Engineer: The target is a DUF433 domain-containing protein from an Acidobacteriota bacterium. The starting binder is an antibody Fv, and its residues are counted straight along each chain, not by an antibody numbering scheme.
Target: MAVAATSYEHIAIDENGVPQIVGANTKVVEVVVHMRASGISAEQLAVELPHLTPAQIHSAMAYYWDHKDELDADVARRREYAERMRREMGQPPIVGKLRQQGLI
Starting VH and VL: VH: EVQLVESGGGLVQPGRSLKLSCLASGSIFEELLMKWIRQAPGKGLEWVASIYGDGGSTYYADTVKGRFTISRDNARNTLYLQMTSLRSEDTALYYCAAGFFVDPYRGLGFWGPGTVVTVSS VL: EIVLTQSPTTMAASPGEKVTLNCLASSSVSLMTWYQQKSGASPKLWIYGTSNLASGVPNRFSGSGSGTSYSLAISSMEAEDVATYYCLHEIFFGPVTFGAGTKLELK

This is the structural model for those sequences.
Amino acid sequence: MAVAATSYEHIAIDENGVPQIVGANTKVVEVVVHMRASGISAEQLAVELPHLTPAQIHSAMAYYWDHKDELDADVARRREYAERMRREMGQPPIVGKLRQQGLI
Amino acid sequence: EVQLVESGGGLVQPGRSLKLSCLASGSIFEELLMKWIRQAPGKGLEWVASIYGDGGSTYYADTVKGRFTISRDNARNTLYLQMTSLRSEDTALYYCAAGFFVDPYRGLGFWGPGTVVTVSS
Amino acid sequence: EIVLTQSPTTMAASPGEKVTLNCLASSSVSLMTWYQQKSGASPKLWIYGTSNLASGVPNRFSGSGSGTSYSLAISSMEAEDVATYYCLHEIFFGPVTFGAGTKLELK
């Protein structure tokens, strides 16, 4: 995986332009979504993800805060996609189509 | 709708290798967090391996570490499990399962029907 | 590594009876996920984030818990609820373990 350095210790940009933690193969967005979903501190996250060091987690969070608008927009777009796919799964496509047409 | 279909199972002798595939359809493949889960006959579910994103982050159960390799080919929308040094205790129905990596706490919402691996002399 | 202990191993319940299935974690965890598996079928996501019902799950199901102790409850048993239920520690980027399952049968 090709990476470009950043000014953040432990954070580099991969071949697709995505910020990641060097040596752990974990993307910054993965740390962010985990912390937001669970509401836990970086210290607790290090307990739950023992392959990451507190230094790596704190660097990822520093990068996140400095690039918050970009990363939040990316997360929001991905979450919107996930929610759409979940809605489609909750009702078989044929059933939804029949209800839309008034046939059941 | 996201659909997962496993293939590549079969009967093999101990010590041999087998490669499982899981074809995903109905989604942007790169958005999926994917796992292999197995179930021995009459037994519970056992996590085997996980892969996140475009193949960077991989994790393995201790029982398969060093013998199995999870990988994905995003161009082919396919998840793989390369199994080597197979043992009789690897005999199981192997499921491909997925969720969205952006919402990992939401769990594995998509499951294939599984492919049977039998390791017997 | 987190070990999940499910109890009871097997449970039988009559229609209409209240059912509670337990999952004990070896150390404190923040969330718990539950899967339902009927005989001959793939598992289905049932409860996520401790208490949220997955799509299509009847409202008679509920999930609760915190720390090391989590449960799945059915307010009124129905025949279609016959299945094995597995708990799983909330999926984070790392190793995971399923509980051994609780088999729920109709009495």
How does it sit?

Analyst: Mostly on VH. I name the chain for binder residues; the rest are the target's. In CDR-H3, VH F100 packs on target Y81, A82 and M85, VH F101 on E30 and R78, and VH V102 on V75, R78 and R79. VH D103 forms salt bridges with R79 and R86, and VH R106 with E83. In CDR-H1, VH E31 pairs with R78; in CDR-H2, VH D54 pairs with K27. VL adds less: VL F92 and VL F93 pack around H34, and VL S30 H-bonds to E48. Structures and binding effects alike come from a structure prediction model's scoring of the interface; nothing here is measured.

Engineer: Take VH G109F/VL F92L. VH G109, late in CDR-H3, only grazes target M89, while VL F92 in CDR-L3 packs on H34 and S38. Is binding gained or reduced?

Analyst: Neither; it's predicted to be unchanged, so the starting design remains the current lead. The mutant's modelled placement is too uncertain to show new contacts, so they can't explain the result.

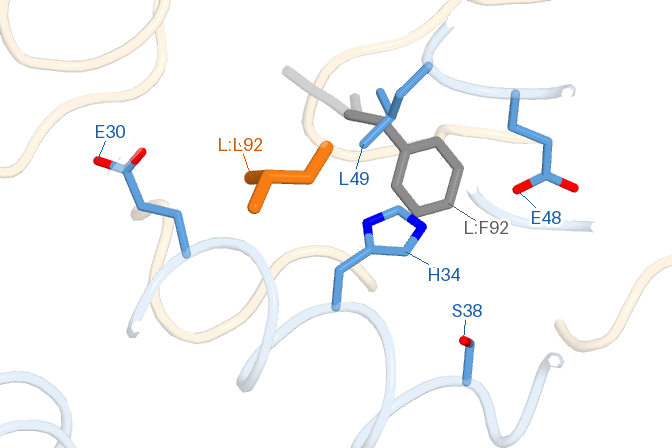
Close-up of VL F92L with target residues H34 and S38; the old side chain is gray, the new one orange and the target blue. Dashes in these pictures mark polar contacts in a single prediction; the discussion ignores those that don't recur across predictions.

Engineer: Next, VH F100N/VL S30T. VH F100 packs on target Y81, A82 and M85 from CDR-H3, and VL S30 in CDR-L1 H-bonds to E48. What is the expected affinity change?

Analyst: A decrease, so the lead stays. The pose can't be read with confidence. One plausible reason is that asparagine is small and polar where an aromatic ring met largely nonpolar side chains. The two mutations came together, though, so neither can be blamed alone.

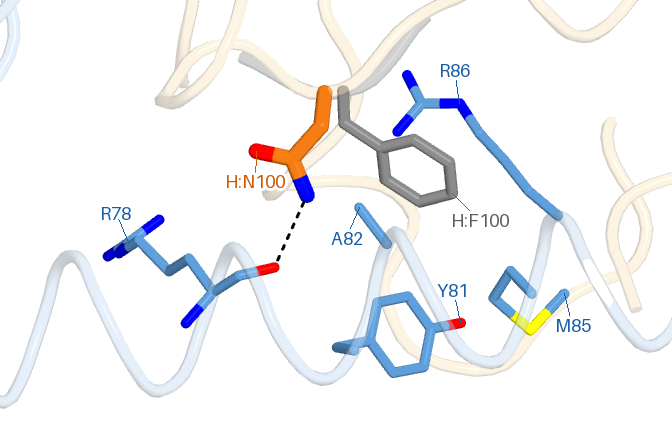
Close-up of VH F100N with target residues Y81, A82 and M85.

Engineer: Now VH E31D/D103V. VH E31 packs on target R78 and Y81 and forms a salt bridge with R78. VH D103 pairs with R79 and R86, packs on R86 and has like-charged E83 close by. What outcome for binding would you anticipate?

Analyst: A predicted decline; the lead is unchanged. No trustworthy contacts emerge for either new residue. Valine has no charge to offer the two arginines, which may matter, but this mutant doesn't separate that from the change at VH 31.

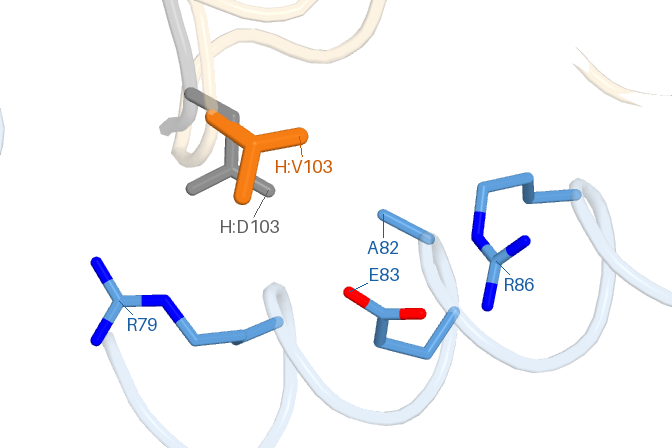
Close-up of VH D103V with target residues R79, E83 and R86.

Engineer: Consider VH F100Y/V102W, both in CDR-H3. VH F100 packs on target Y81, A82 and M85; VH V102 packs on V75, R78 and R79. Is this mutant tighter or looser than the current lead?

Analyst: Looser, by prediction, and it is set aside. The model doesn't settle on a dependable position for either side chain. Both replacements are larger than what they replace, so crowding is a possible cause, but only an inference.

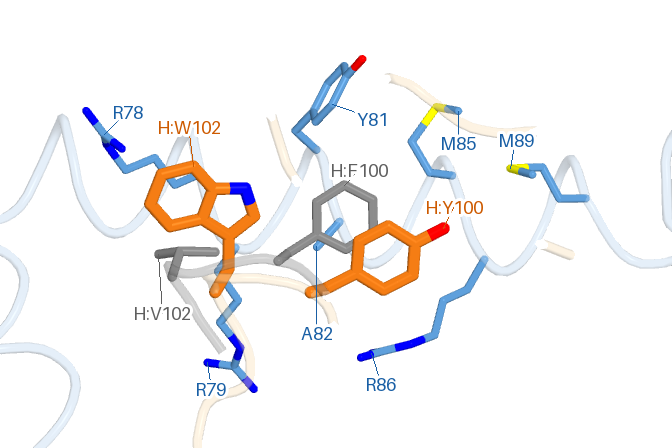
Close-up of VH V102W and VH F100Y with target residues R78, R79, Y81, A82 and M85.

Engineer: What happens to binding with VH Y105L/F110M? In CDR-H3, VH Y105 packs on target A37 and VH F110 on M89.

Analyst: It likely goes up, and this mutant becomes the current lead, carrying both mutations. VH M110 still packs on M89, while VH L105 makes only slight contact with A37. Nothing in those contacts explains the predicted gain, and the two mutations aren't separated.

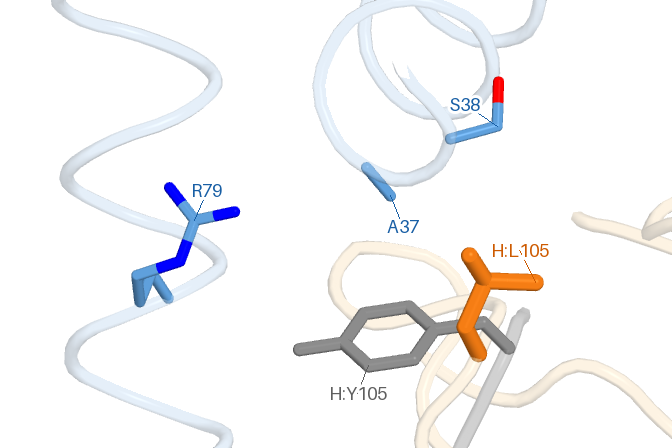
Close-up of VH Y105L with target residue A37.

Engineer: On that lead, try VH R106F. VH R106, in CDR-H3, forms a salt bridge with target E83 and packs on R86, despite the like charge there. Is binding gained or reduced?

Analyst: Reduced, the model predicts, so VH R106 stays. This is a lone mutation, so the loss belongs to it. The new ring has no clear placement, but phenylalanine can't supply a positive charge near E83, which is the likely reason.

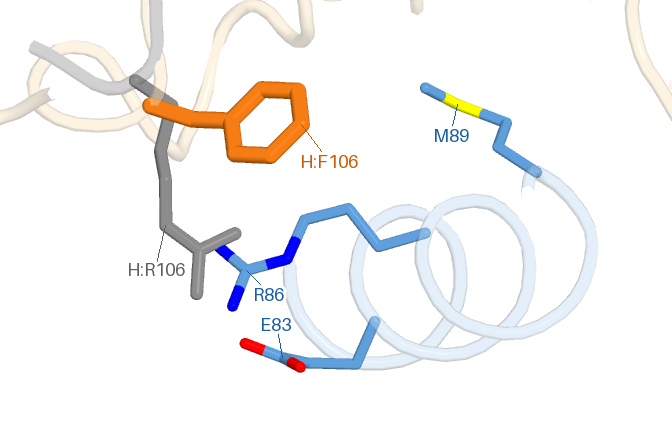
Close-up of VH R106F with target residues E83 and R86.

Engineer: Then VH I28L/S57I/F101A. VH I28 makes a backbone H-bond to target Y81 and packs on it, VH S57 in CDR-H2 lightly touches T26, and VH F101 packs on E30 and V33. What is the expected affinity change?

Analyst: A decrease; the lead holds. The whole pose shifts. VH L28 packs on Y81 and M85, and VH I57 gains packing on A24, N25 and H51, but VH A101 only brushes E30. VH E31 loses its packing on R78 and Y81, and VH D54 its salt bridge with K27. Alanine's small size at VH 101 may contribute, though three mutations share the result.

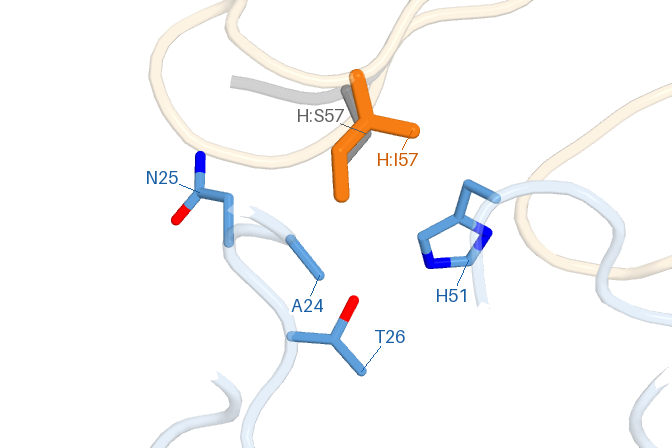
Close-up of VH S57I with target residues A24, N25 and H51, the old binder laid onto the new pose.

Engineer: What about VH Y52G/D103T? VH Y52, in CDR-H2, has slight contact with target E30. VH D103 forms salt bridges with R79 and R86. What outcome would you anticipate?

Analyst: A decline, as modelled, with no change of lead. The new contacts can't be resolved. Threonine, like valine before it, is uncharged, so lost pairing with the arginines is a reasonable suspicion. Losing the tyrosine could matter too.

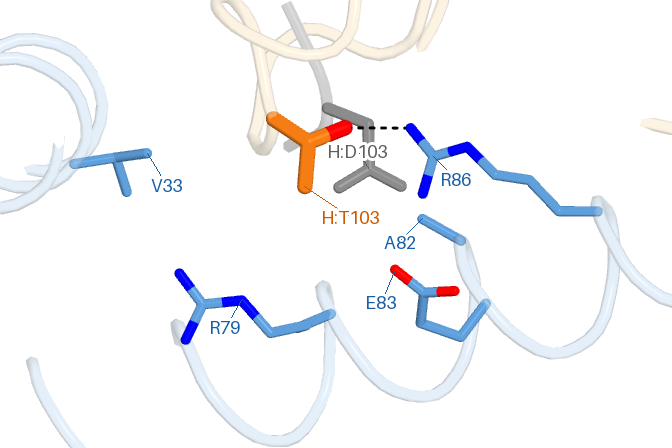
Close-up of VH D103T with target residues R79, E83 and R86.

Engineer: Now VH D54S alone. VH D54 sits in CDR-H2 and forms a salt bridge with target K27. Is the mutant a tighter or a looser binder than the lead?

Analyst: Tighter, by a large predicted margin, and it becomes the current lead. VH S54 makes backbone H-bonds to N25 and E30, packs on N25, and has side-chain H-bonds to K27 and E30. The only listed loss is VL F93's packing on L49. The likely reason is charge: neutral serine can sit beside acidic E30 without the repulsion aspartate would bring.

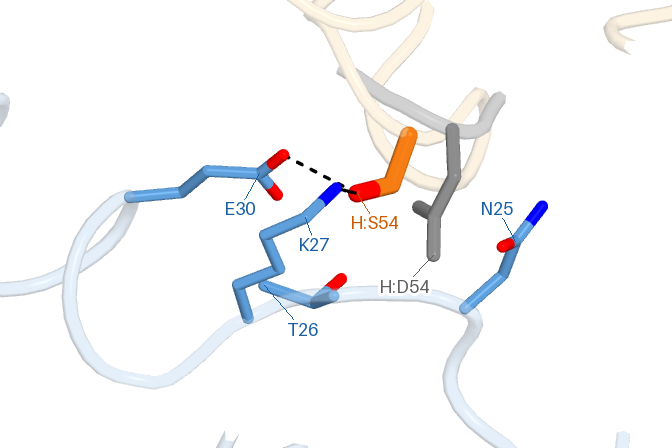
Close-up of VH D54S with target residues N25, K27 and E30, the old binder laid onto the new pose.

Engineer: With VH S54 in place, take VH E31I/F101Y/VL F93I. VH E31 packs on target R78 and Y81 and pairs with R78, VH F101 packs on E30 and R78, and VL F93 packs on H34. What happens to binding?

Analyst: It likely goes down, and heavily; the lead stays. VH I31 turns to A82 and M85, VH Y101 H-bonds to R78, and VL I93 holds no steady contact. The pose shifts, costing VH S54 its backbone H-bond to N25 and its packing there. Isoleucine can't pair with R78, a likely contributor, but the three mutations aren't separated.

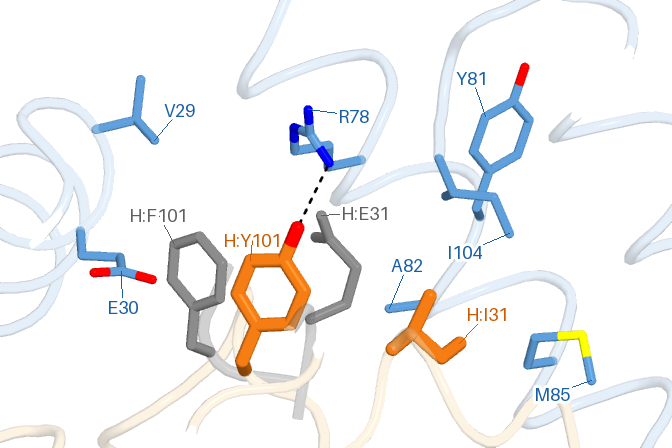
Close-up of VH E31I and VH F101Y with target residues E30, R78, Y81, A82 and M85.

Engineer: Next, VH E30D/G109D. VH E30, in CDR-H1, forms a salt bridge with target K27; VH G109 has no steady contact. Is binding gained or reduced?

Analyst: Gained, according to the prediction, and both mutations enter the lead. VH D30 pairs with K27 and R78, while VH D109 packs on R86 and forms a salt bridge with it. VH F101 also reaches V29. Two backbone H-bonds go, VH S54's to N25 and VH G56's to H51. Extra acid-to-base pairing probably outweighs them, with credit shared.

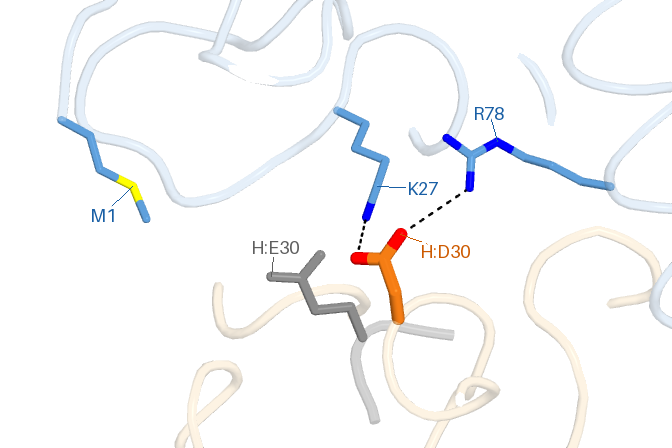
Close-up of VH E30D with target residues K27 and R78.

Engineer: On that lead, VH L33Q/M110L/VL E90H. VH L33 in CDR-H1 and VL E90 in CDR-L3 have no steady target contact; VH M110 packs on target M89. What is the expected affinity change?

Analyst: An increase, so all three mutations are carried forward. VH L110 keeps the packing on M89, VH Q33 just reaches E30, and VL H90 still makes no steady contact. VH R106 even loses its salt bridge with E83. The contacts don't explain the gain, and no single mutation can claim it.

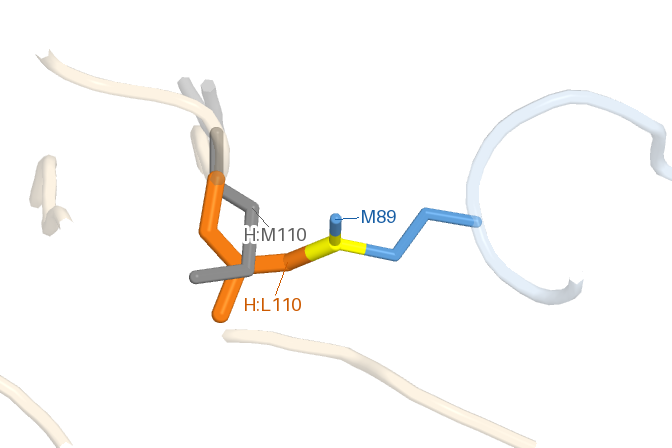
Close-up of VH M110L with target residue M89.

Engineer: Suppose VH D30E/S54D. VH D30 makes a backbone H-bond to target K27 and salt bridges with K27 and R78. VH S54 packs on N25, pairs with it backbone to backbone, and H-bonds to K27 and E30. What would you anticipate?

Analyst: A large predicted decline; the lead is kept. VH E30 barely meets K27. VH D54 holds its N25 contacts and forms a salt bridge with K27, but loses the H-bonds to E30. Bringing a negative charge back beside E30 is a likely reason, though the VH 30 change is mixed in.

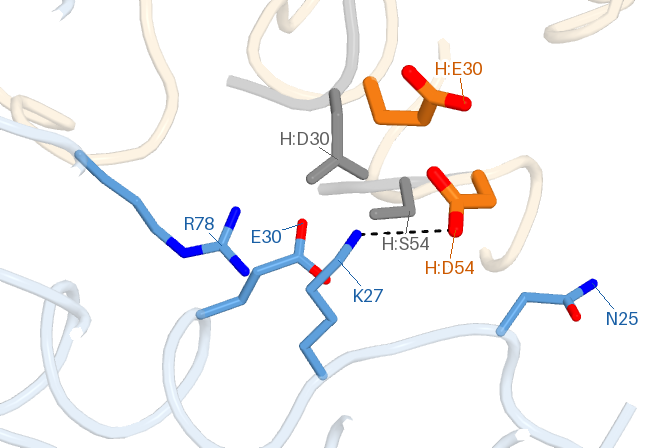
Close-up of VH S54D and VH D30E with target residues N25, K27, E30 and R78.

Engineer: And VH S54D/G99N/P104F? VH S54 has the same contacts with target N25, K27 and E30, VH G99 touches nothing steadily, and VH P104 packs on V33 and A37. Tighter or looser than the lead?

Analyst: Much looser, by prediction, and not adopted. VH D54 keeps only its packing on N25, and VH N99 makes no steady contact. VH F104 adds H34 to its packing, yet VH D30 loses its backbone H-bond to K27 and its salt bridge with R78. Aspartate's charge near E30 again fits, but the blame is shared.

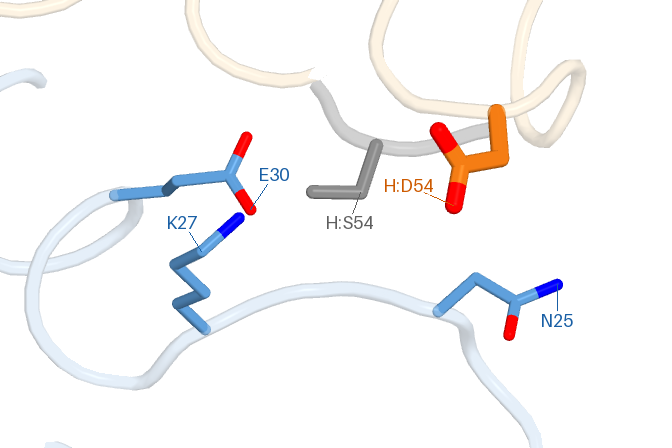
Close-up of VH S54D with target residues N25, K27 and E30, from the mutant that also carries VH G99N/P104F.

Engineer: Now VH S54D/G99N/L110F. VH S54 bonds with target N25, K27 and E30, VH G99 has no steady contact, and VH L110 packs on M89. What happens to binding?

Analyst: It likely goes down, so the lead stands. VH F110 packs more widely, on M85, R86 and M89, but VH D54 is again left with only N25 packing. VH D30 loses its backbone H-bond to K27, and VH V2 its packing on M89. The same charge argument applies at VH 54, with the same doubt about sharing.

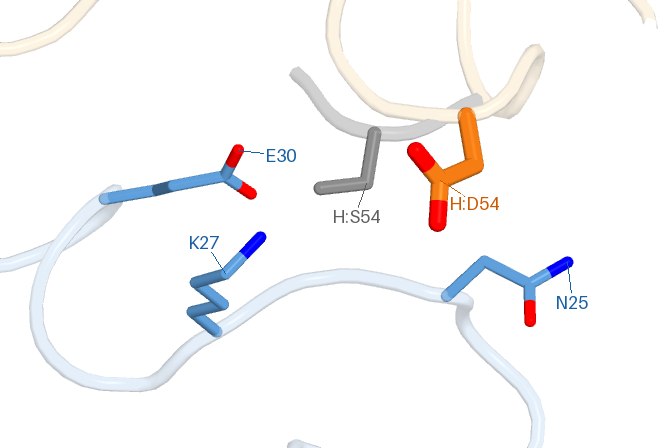
Close-up of VH S54D with target residues N25, K27 and E30, from the mutant that also carries VH G99N/L110F.

Engineer: Try VH E31D by itself. VH E31 packs on target R78 and Y81 and forms a salt bridge with R78. Is binding gained or reduced?

Analyst: Neither; the prediction is about level, and the lead keeps VH E31. VH D31 retains the salt bridge but not the packing, and VH F100 loses contact with R86. Preserving the negative charge may be what keeps binding level.

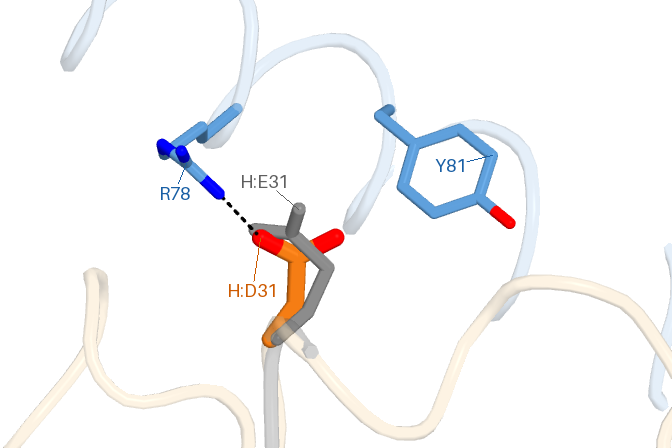
Close-up of VH E31D with target residues R78 and Y81.

Engineer: Then VH I28F/S57Q/F101W. VH I28 packs on target Y81 and M85, VH S57 packs on and H-bonds to H51, and VH F101 packs on K27, V29, E30 and R78. What is the expected affinity change?

Analyst: A decrease, leaving the lead as it is. VH W101 reaches the same four residues, but VH F28 keeps only Y81 and VH Q57 packs on P50 instead of H51. VH D30 loses its salt bridge with R78, and VH S54 its backbone pairing with N25. Glutamine's extra size may disturb the fit at VH 57, but the mutations aren't separated.

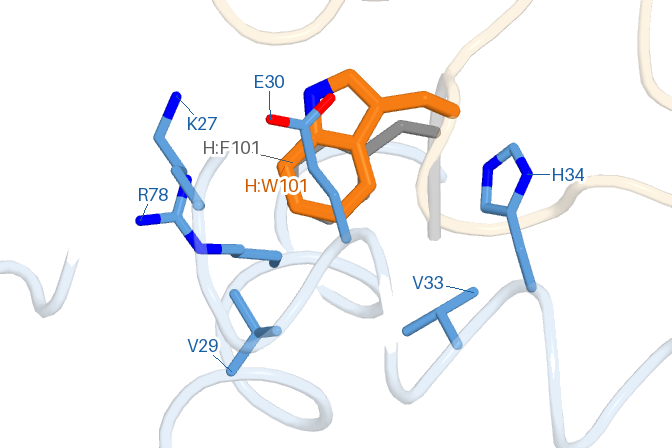
Close-up of VH F101W with target residues K27, V29, E30 and R78.

Engineer: What about VH F100R/R106E? VH F100 packs on target A82, M85 and R86; VH R106 packs on R86, near its like charge. What outcome would you anticipate?

Analyst: A steep predicted decline, so the lead is retained. VH R100 packs only on A82, VH E106 hardly meets R86, and the pose shifts. VH D109 loses its packing on R86 and VH F101 its packing on K27. Arginine at VH 100 puts a positive charge near R86, a likely problem, but the swap at VH 106 came with it.

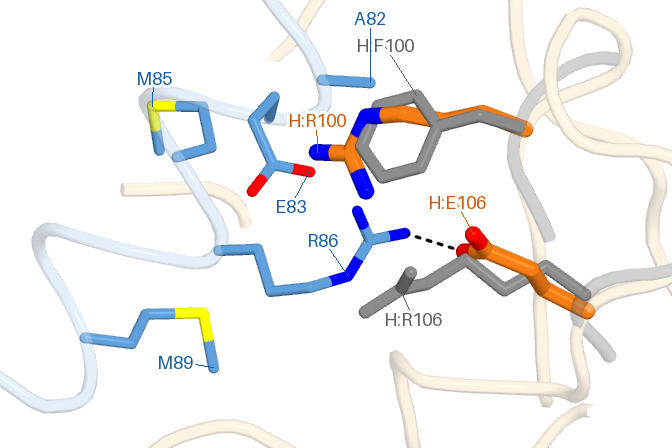
Close-up of VH F100R and VH R106E with target residues A82, E83, M85 and R86.

Engineer: Which design is the overall best, and how far is it from the start?

Analyst: The lead set by VH L33Q/M110L/VL E90H. Against the start it carries VH E30D, L33Q, D54S, Y105L, G109D and F110L, plus VL E90H. It is predicted to bind far more strongly, though whether it binds at all is unknown.
Final VH and VL: VH: EVQLVESGGGLVQPGRSLKLSCLASGSIFDELQMKWIRQAPGKGLEWVASIYGSGGSTYYADTVKGRFTISRDNARNTLYLQMTSLRSEDTALYYCAAGFFVDPLRGLDLWGPGTVVTVSS VL: EIVLTQSPTTMAASPGEKVTLNCLASSSVSLMTWYQQKSGASPKLWIYGTSNLASGVPNRFSGSGSGTSYSLAISSMEAEDVATYYCLHHIFFGPVTFGAGTKLELK

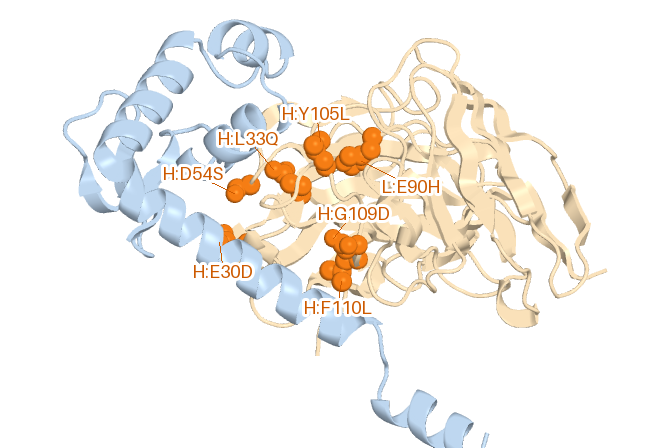
The whole final complex, target pale blue and binder pale orange, with the side chains that differ from the start as orange spheres.

Engineer: So what does this target want from a binder?

Analyst: The predictions favor acids against its basic patch of K27, R78, R79 and R86. VH 31 needs a negative charge, and glutamate or aspartate serves about equally. Aspartate looks best at VH 103, and aspartates at VH 30 and VH 109 came with a gain, though never tested alone.

VH 54 is the exception and the clearest lesson: small, neutral serine beside E30, not aspartate, even with K27 in reach. At VH 106, keep arginine; phenylalanine alone cost binding.

For packing, keep phenylalanine at VH 100 and VH 101, where every replacement tried came with a loss, always in company. VH 110 favors leucine on M89; wider phenylalanine contact brought no visible benefit. Keep serine at VH 57 and proline at VH 104, with the same doubt about shared mutations. Above all, avoid judging a mutation by contact count: several losing mutants gained packing while disturbing the polar network around N25, K27 and R78.